The target is the sulfurtransferase TusA from Micrococcales, a member of a family of small sulfur-carrier proteins. Its site consists of helices and adjoining loops, with a hydrophobic patch bordered by charged side chains.

Target sequence: MSALARTVDASGLRCPLPVIHLAKAARDVEDGTVITVLATDPAARHDVPAWARMRGHALVGETSSSVDDDGVETWTLSVRICATSPENDGGPAPRRGAGPPSGASIS

Starting design, a helical minibinder of 72 residues: SKMKEDVKDILALIKLRTGGDADKAKDMIADLVKFVKKEDDLTKKDVEDIRDDASKKIPGAGKTFKDAWEAN

Predicted structure:
């Protein structure tokens, strides 16, 4: 159920709770997982993207909404969890030339 | 400890949304306290650190935090 997709149901929760539930789920998933948040508080339309920017995650797809049989509008936002800068330079890098590097002996 | 950092980041978001106005933040902080109180990953010291962080970011929010904690 948790390969690379997960849903966080924050229906009925008002700001800031949809984001805190999203943040909690983001700690438990693998890098690259898409978490979809369901929220009925329209503030989530702004809070989820703001949080994603703070953490370096990516908002995926378009924000959408739907109305259920009870007339309750639910907003759907999807965020891909990125464990920060995934760039790696897999080889030794020449840094600062001959002397000790500015991270010194990186140790 | 990671949960404490998440809560501090949420407090920063609340500050941004409210402009640091404790009256506007009151309901958000109360809801945050309900979440924090249900989480067993936080020690008593962690909760005190979170409350102190709230007071620093949003003047007056420490009282709001304490009142919500005692009410829930």
């Amino acid at each position: 159920m948790s390969a690379l997709a997960r849903t966080v149901d924050a229906s009925g929760l008002r700001c800031p709770l949809p984001v805190i539930h999203l943040a909690k789920a983001a700690r438990d998933v693998e890098d690259g997982t898409v978490i979809t948040v369901l929220a009925t508080d329209p503030a989530a339309r702004h809070d989820v993207p703001a949080w994603a920017r703070m953490r370096g995650h990516a908002l995926v797809g378009e924000t959408s909404s739907s109305v259920d049989d009870d007339g309750v509008e639910t907003w759907t936002l999807s965020v891909r969890i990125c464990a920060t800068s995934p760039e790696n330079d897999g080889g030794p890098a020449p840094r600062r030339g001959a002397g000790p590097p500015s991270g010194a002996s990186i140790s | 400890s990671k949960m404490k950092e998440d809560v501090k980041d949420i407090l920063a978001l609340i500050k941004l949304r409210t402009g640091g106005d404790a009256d506007k933040a009151k309901d958000m902080i109360a809801d945050l306290v309900k979440f924090v109180k249900k989480e067993d990953d936080l020690t008593k010291k962690d909760v005190e650190d979170i409350r102190d962080d709230a007071s620093k970011k949003i003047p007056g929010a420490g009282k709001t935090f304490k009142d919500a904690w005692e009410a829930n």

The binder's first helix lies against target Pro16, Val19, Ile20 and Ala23 and forms salt bridges with Arg27, Asp47 and Arg55. Its second helix meets the target from Arg14 to Lys24. All structures and binding effects here are computed estimates that await experimental confirmation. Each mutant is made from, and compared with, the best design so far, called the baseline.

## Leu13Ile

Binder Leu13, in the first helix, rests against target Val19 and Asp47. The Leu13Ile mutant is predicted to bind far more tightly than the starting design, and it becomes the baseline. Isoleucine keeps both contacts and also reaches target Met54, while binder Met3 leaves target Lys24. The two side chains are isomers, so the gain probably comes from shape: branching nearer the backbone seems to suit this surface.

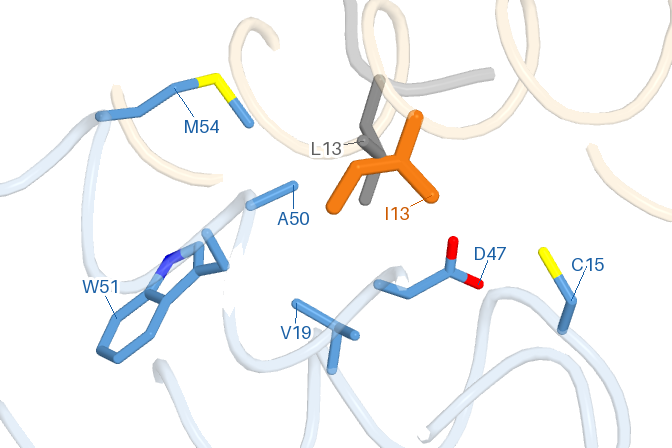
Leu13Ile, with the old side chain in gray, the new one in orange, and target residues including Val19, Asp47 and Met54 in blue. Here and below, any dashes link polar atoms that lie close in one sampled model; the description keeps to bonds found in a majority of the models.

## Phe35Val

Binder Phe35, in the second helix, covers target Ile20, His21 and Lys24. Where Phe35Val is made, predicted affinity slips, so phenylalanine stays. Valine touches only Ile20 and is probably too short to span the stretch of target helix that the ring covers.

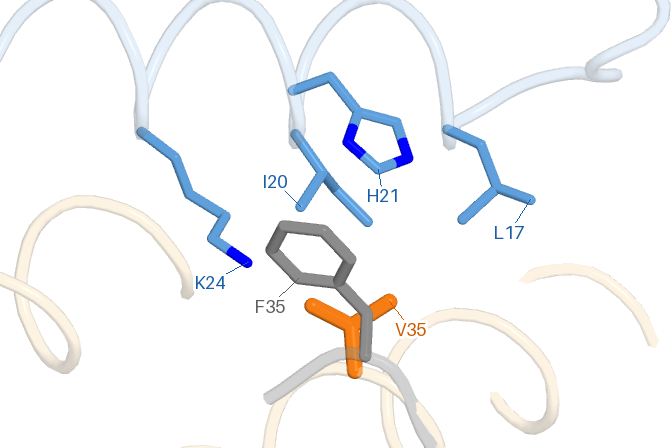
Phe35Val beside target Leu17, Ile20, His21 and Lys24.

## Asp9Ile

In the binder's first helix, Asp9 touches target Met54 and forms a salt bridge with Arg55. Against the target, Asp9Ile is modelled to perform on par with the baseline, and it is not kept. Isoleucine lies against target Trp51, Met54 and Arg55, and binder Asp6 gains a hydrogen bond to Trp51. These gains may offset the loss of the salt bridge and of other contacts, including that of binder Ile13 with Met54.

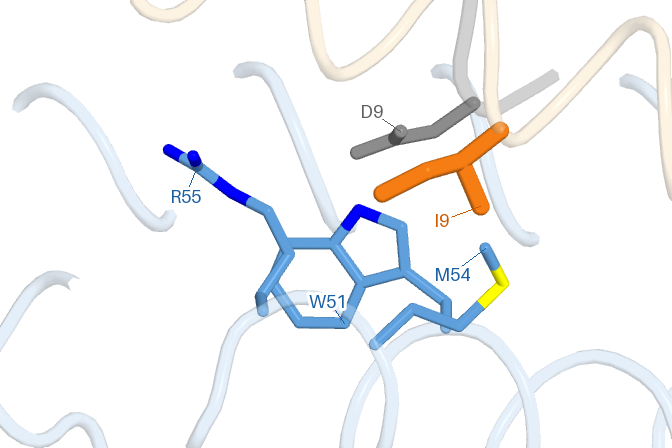
Asp9Ile with target Trp51, Met54 and Arg55.

## Met28Ile

Binder Met28, in the second helix, sits on the target loop residues Cys15 and Pro16. The binder with Met28Ile is a weaker predicted hit than the baseline and is set aside. Isoleucine touches the same pair, and binder Leu32 now reaches Pro16, but binder Ile14 and Asp31 lose their packing with target Pro16 and Leu17, respectively. A stiff, branched side chain may disturb neighbors that flexible methionine accommodates.

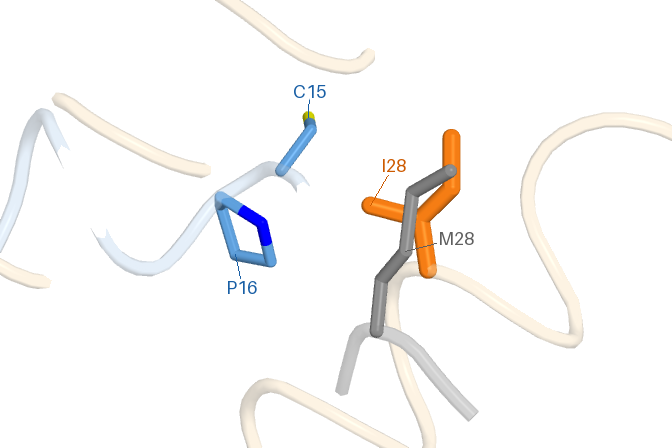
Met28Ile next to target Cys15 and Pro16.

## Met3Gln

Met3, early in the binder's first helix, only grazes target Arg27. Following Met3Gln, the complex shows essentially unchanged predicted binding, and the baseline stands. Glutamine makes the same glancing contact, which suggests that a neutral, flexible side chain of similar size can stand in for methionine.

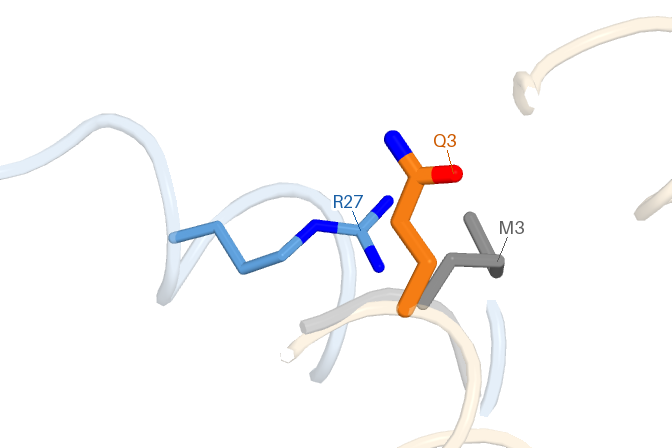
Met3Gln near target Arg27, with the old binder overlaid on the new pose.

## Leu16Phe

Binder Leu16 lies in the first helix and has no lasting contact with the target. The Leu16Phe mutant is predicted to bind far less tightly than the baseline and is dropped. Phenylalanine makes no lasting contact either, so the contacts do not explain the loss. The larger ring might strain the binder's own packing.

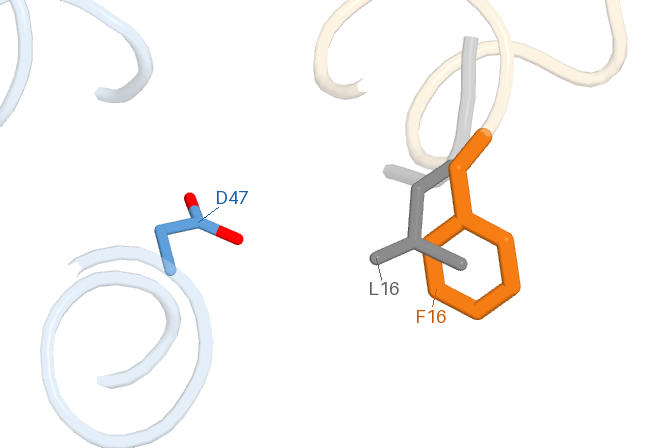
Leu16Phe with target Asp47.

## Glu5Asp

Binder Glu5, in the first helix, brushes target Arg55. Where Glu5Asp is made, computed affinity is about preserved, and glutamate stays. Aspartate keeps both the charge and the faint contact, so side-chain length appears to matter little here.

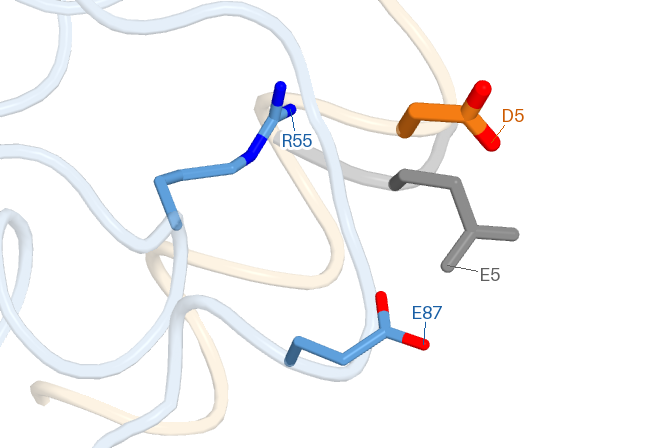
Glu5Asp with target Arg55 and Glu87.

## Ala12Ile

Binder Ala12, also in the first helix, scarcely reaches target Met54. Against the target, Ala12Ile is predicted to perform better than the baseline, and it is carried forward with Leu13Ile. Isoleucine now rests against Met54. The larger hydrocarbon side chain probably buries nonpolar surface that alanine's methyl group leaves exposed.

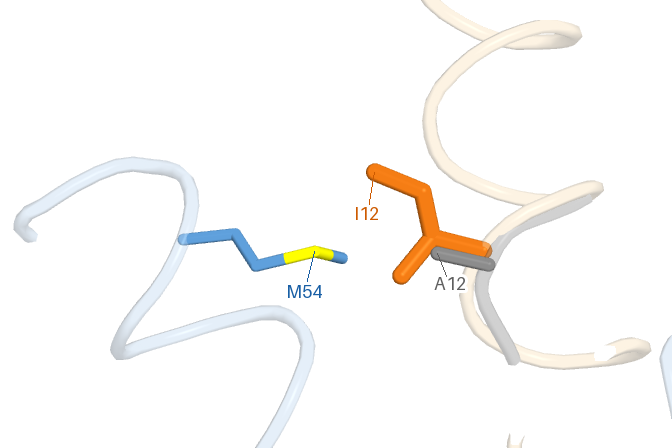
Ala12Ile beside target Met54.

## Lys2Asn

Lys2, in the binder's N-terminal loop, lies against target Arg27. The binder with Lys2Asn is a stronger predicted hit and becomes the baseline. Asparagine only skims target Arg27, Glu87 and Asp89. With no firm new contact to account for the gain, a plausible cause is the removal of a positive charge beside the arginine.

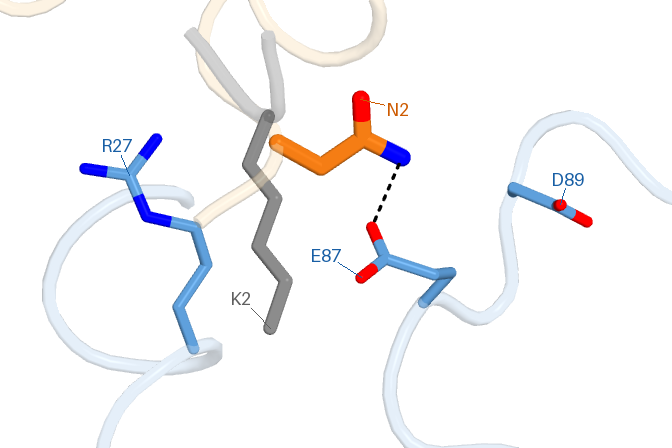
Lys2Asn with target Arg27, Glu87 and Asp89.

## Phe35Met

In this baseline, binder Phe35 contacts target Ile20 and His21. Following Phe35Met, the complex shows impaired predicted binding, and the ring is retained. Methionine keeps both contacts and adds target Leu17 and Lys24, while binder Met3 also reaches Lys24. Touching more residues need not mean fitting better. Since valine also falls short, the flat, rigid aromatic ring is probably what suits this patch.

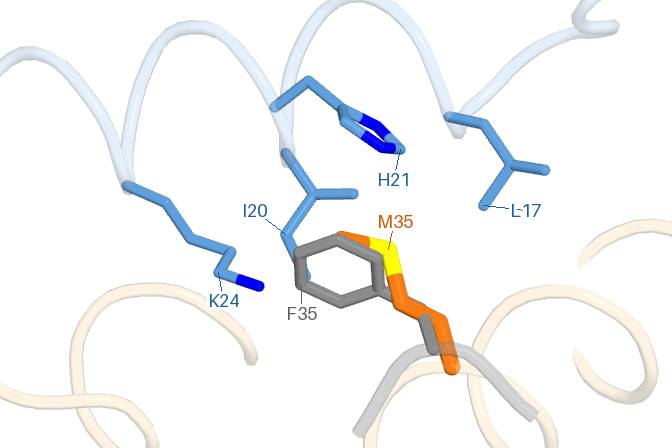
Phe35Met among target Leu17, Ile20, His21 and Lys24.

## Lys44Glu

Lys44, in the binder's third helix, makes no sustained contact with the target. The Lys44Glu mutant is expected to bind about as tightly as the baseline and is not adopted. Glutamate also stays clear of the target, so the reversed charge is probably too distant to matter.

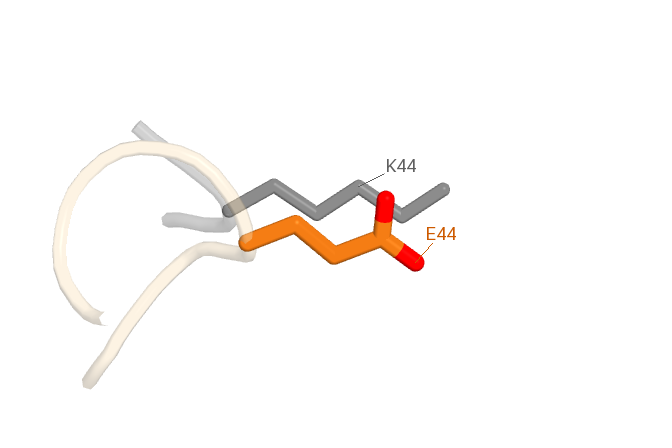
Lys44Glu, with no target residue near enough to draw.

## Glu39Gln

Binder Glu39, in the second helix, lies along target Lys24 and forms a salt bridge with it. With Glu39Gln, modelled affinity holds roughly steady, and the baseline is unchanged. Glutamine hydrogen-bonds to Lys24, and binder Arg17 gains a contact with target Ala43. A neutral polar partner seems sufficient for this lysine.

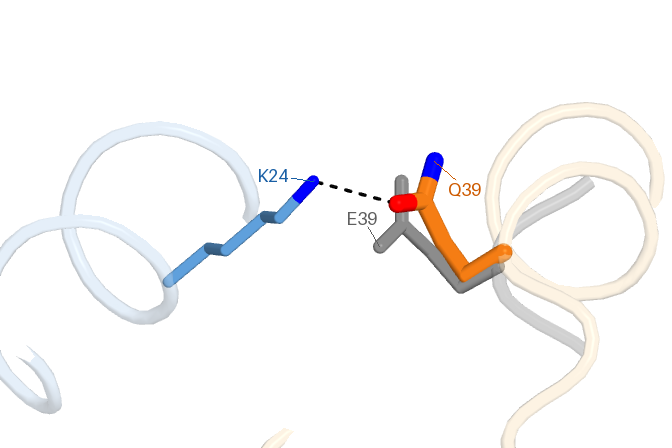
Glu39Gln next to target Lys24.

## Met3Tyr

Binder Met3 now lightly touches target Ile20 and Arg27. Against the target, Met3Tyr is predicted to perform far worse than the baseline and is discarded. Tyrosine presses against Arg27, which gains a hydrogen bond with binder Ser1 and trades its salt bridge with binder Asp6 for one with Asp41. Binder Glu39 also loses its packing against target Lys24. The bulky ring may draw Arg27 out of a more favorable pairing.

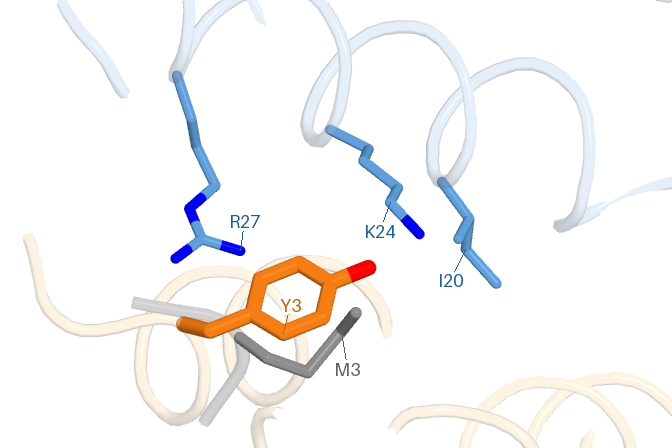
Met3Tyr with target Ile20, Lys24 and Arg27.

## Asp9Trp

Binder Asp9 still touches target Met54 and pairs with Arg55. The binder with Asp9Trp is a far weaker predicted hit, so aspartate stays. Tryptophan keeps only the Met54 contact, and the binder shifts on the target. Among other rearrangements, target Arg27 again swaps binder Asp6 for Asp41. Isoleucine gives up the Arg55 salt bridge at no apparent net cost, so tryptophan's bulk is the likelier problem.

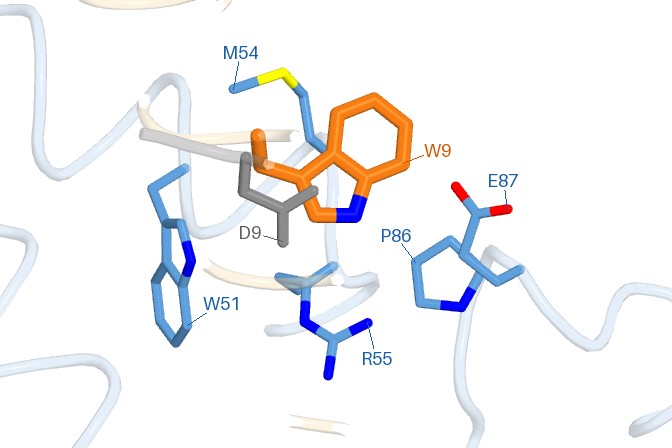
Asp9Trp with target residues including Trp51, Met54 and Arg55.

## Asp52Lys

Binder Asp52 sits in the third helix, away from the interface. Following Asp52Lys, computed binding is much the same, and the mutation is not kept. Lysine does not engage the target either, which probably explains the tolerance. Binder Leu32 gains a contact with target Ile20, to no evident effect.

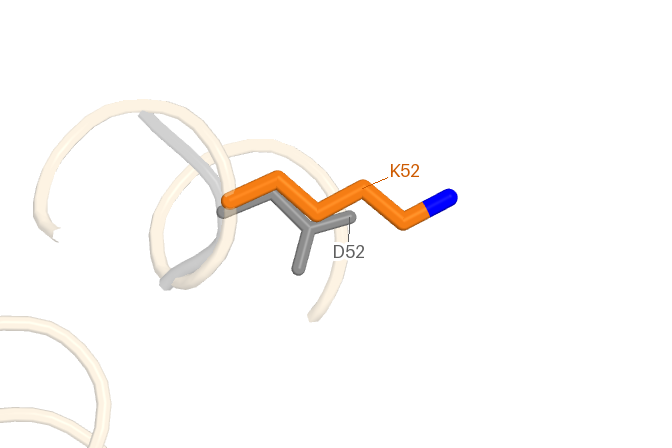
Asp52Lys, with no target residue within drawing range.

## Met3Glu

Binder Met3, with its marginal contacts to target Ile20 and Arg27, is here replaced by an acidic residue. The Met3Glu mutant is predicted to bind far less tightly than the baseline and is dropped. Glutamate lies against Arg27, but the new salt bridge to that arginine comes from binder Glu39, which loses its packing with target Lys24. Binder Phe35 also leaves target His21. Because the similarly sized glutamine is tolerated in an earlier baseline, the charge is the likely cause.

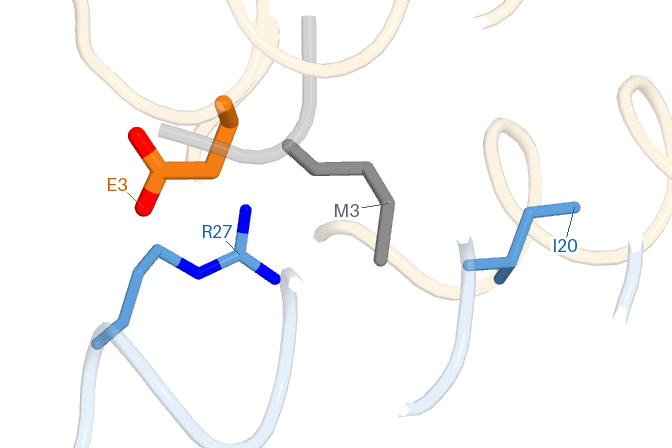
Met3Glu near target Ile20 and Arg27.

## Ser1Trp

Ser1, at the binder's N-terminus, makes only faint contact with target Arg27 and Glu87. Where Ser1Trp is made, predicted affinity falls sharply, and serine stays. Tryptophan settles against Arg27, whose salt bridge with binder Asp6 is lost. As with Met3Tyr, a large ring near this arginine appears to disrupt the pairing.

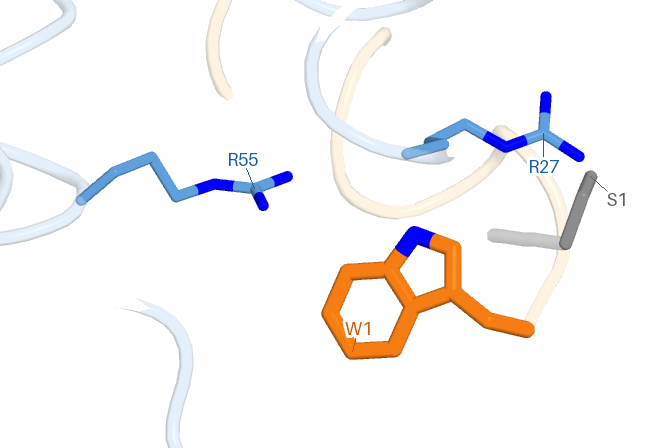
Ser1Trp with target Arg27 and Arg55.

## What the target wants from a binder

The best design overall is Lys2Asn/Ala12Ile/Leu13Ile. It is predicted to bind far better than the start, and its interface is modelled with confidence.

Final sequence: SNMKEDVKDILIIIKLRTGGDADKAKDMIADLVKFVKKEDDLTKKDVEDIRDDASKKIPGAGKTFKDAWEAN

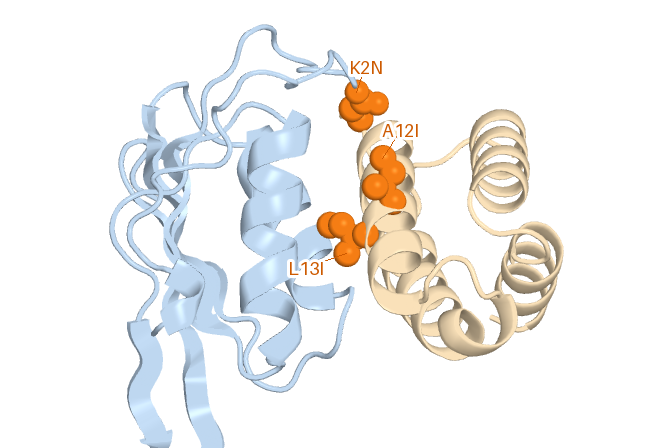
The whole final complex, with the target in pale blue, the binder in pale orange and the Lys2Asn/Ala12Ile/Leu13Ile side chains as orange spheres.

The predictions favor a first helix with an isoleucine-rich face. In the final model, binder Ile13 meets target Asp47, Trp51 and Met54, and binder Ile12 adds to the Met54 contact. Binder Ile10 and Ile14, both untested, gather around target Pro16. On the second helix, the preference is for flexible Met28 over target Cys15 and Pro16, and aromatic Phe35 over target Ile20 and His21.

Salt bridges surround this core. Binder Asp6 pairs with target Arg27 and Arg55, binder Arg17 with target Asp47, and binder Asp31 with target Arg14. None of these binder residues is mutated, although loss of the Asp6–Arg27 pair accompanies several large predicted losses. Other charges look less critical: binder position 9 tolerates isoleucine, position 39 tolerates glutamine, and positions 44 and 52 accept charge reversal.

Near target Arg27, the predictions favor neutral side chains of modest size at the binder's first three positions, including asparagine over lysine at position 2. They disfavor large aromatic rings at binder positions 1, 3, 9 and 16, glutamate at 3, isoleucine at 28, and valine or methionine in place of the ring at 35.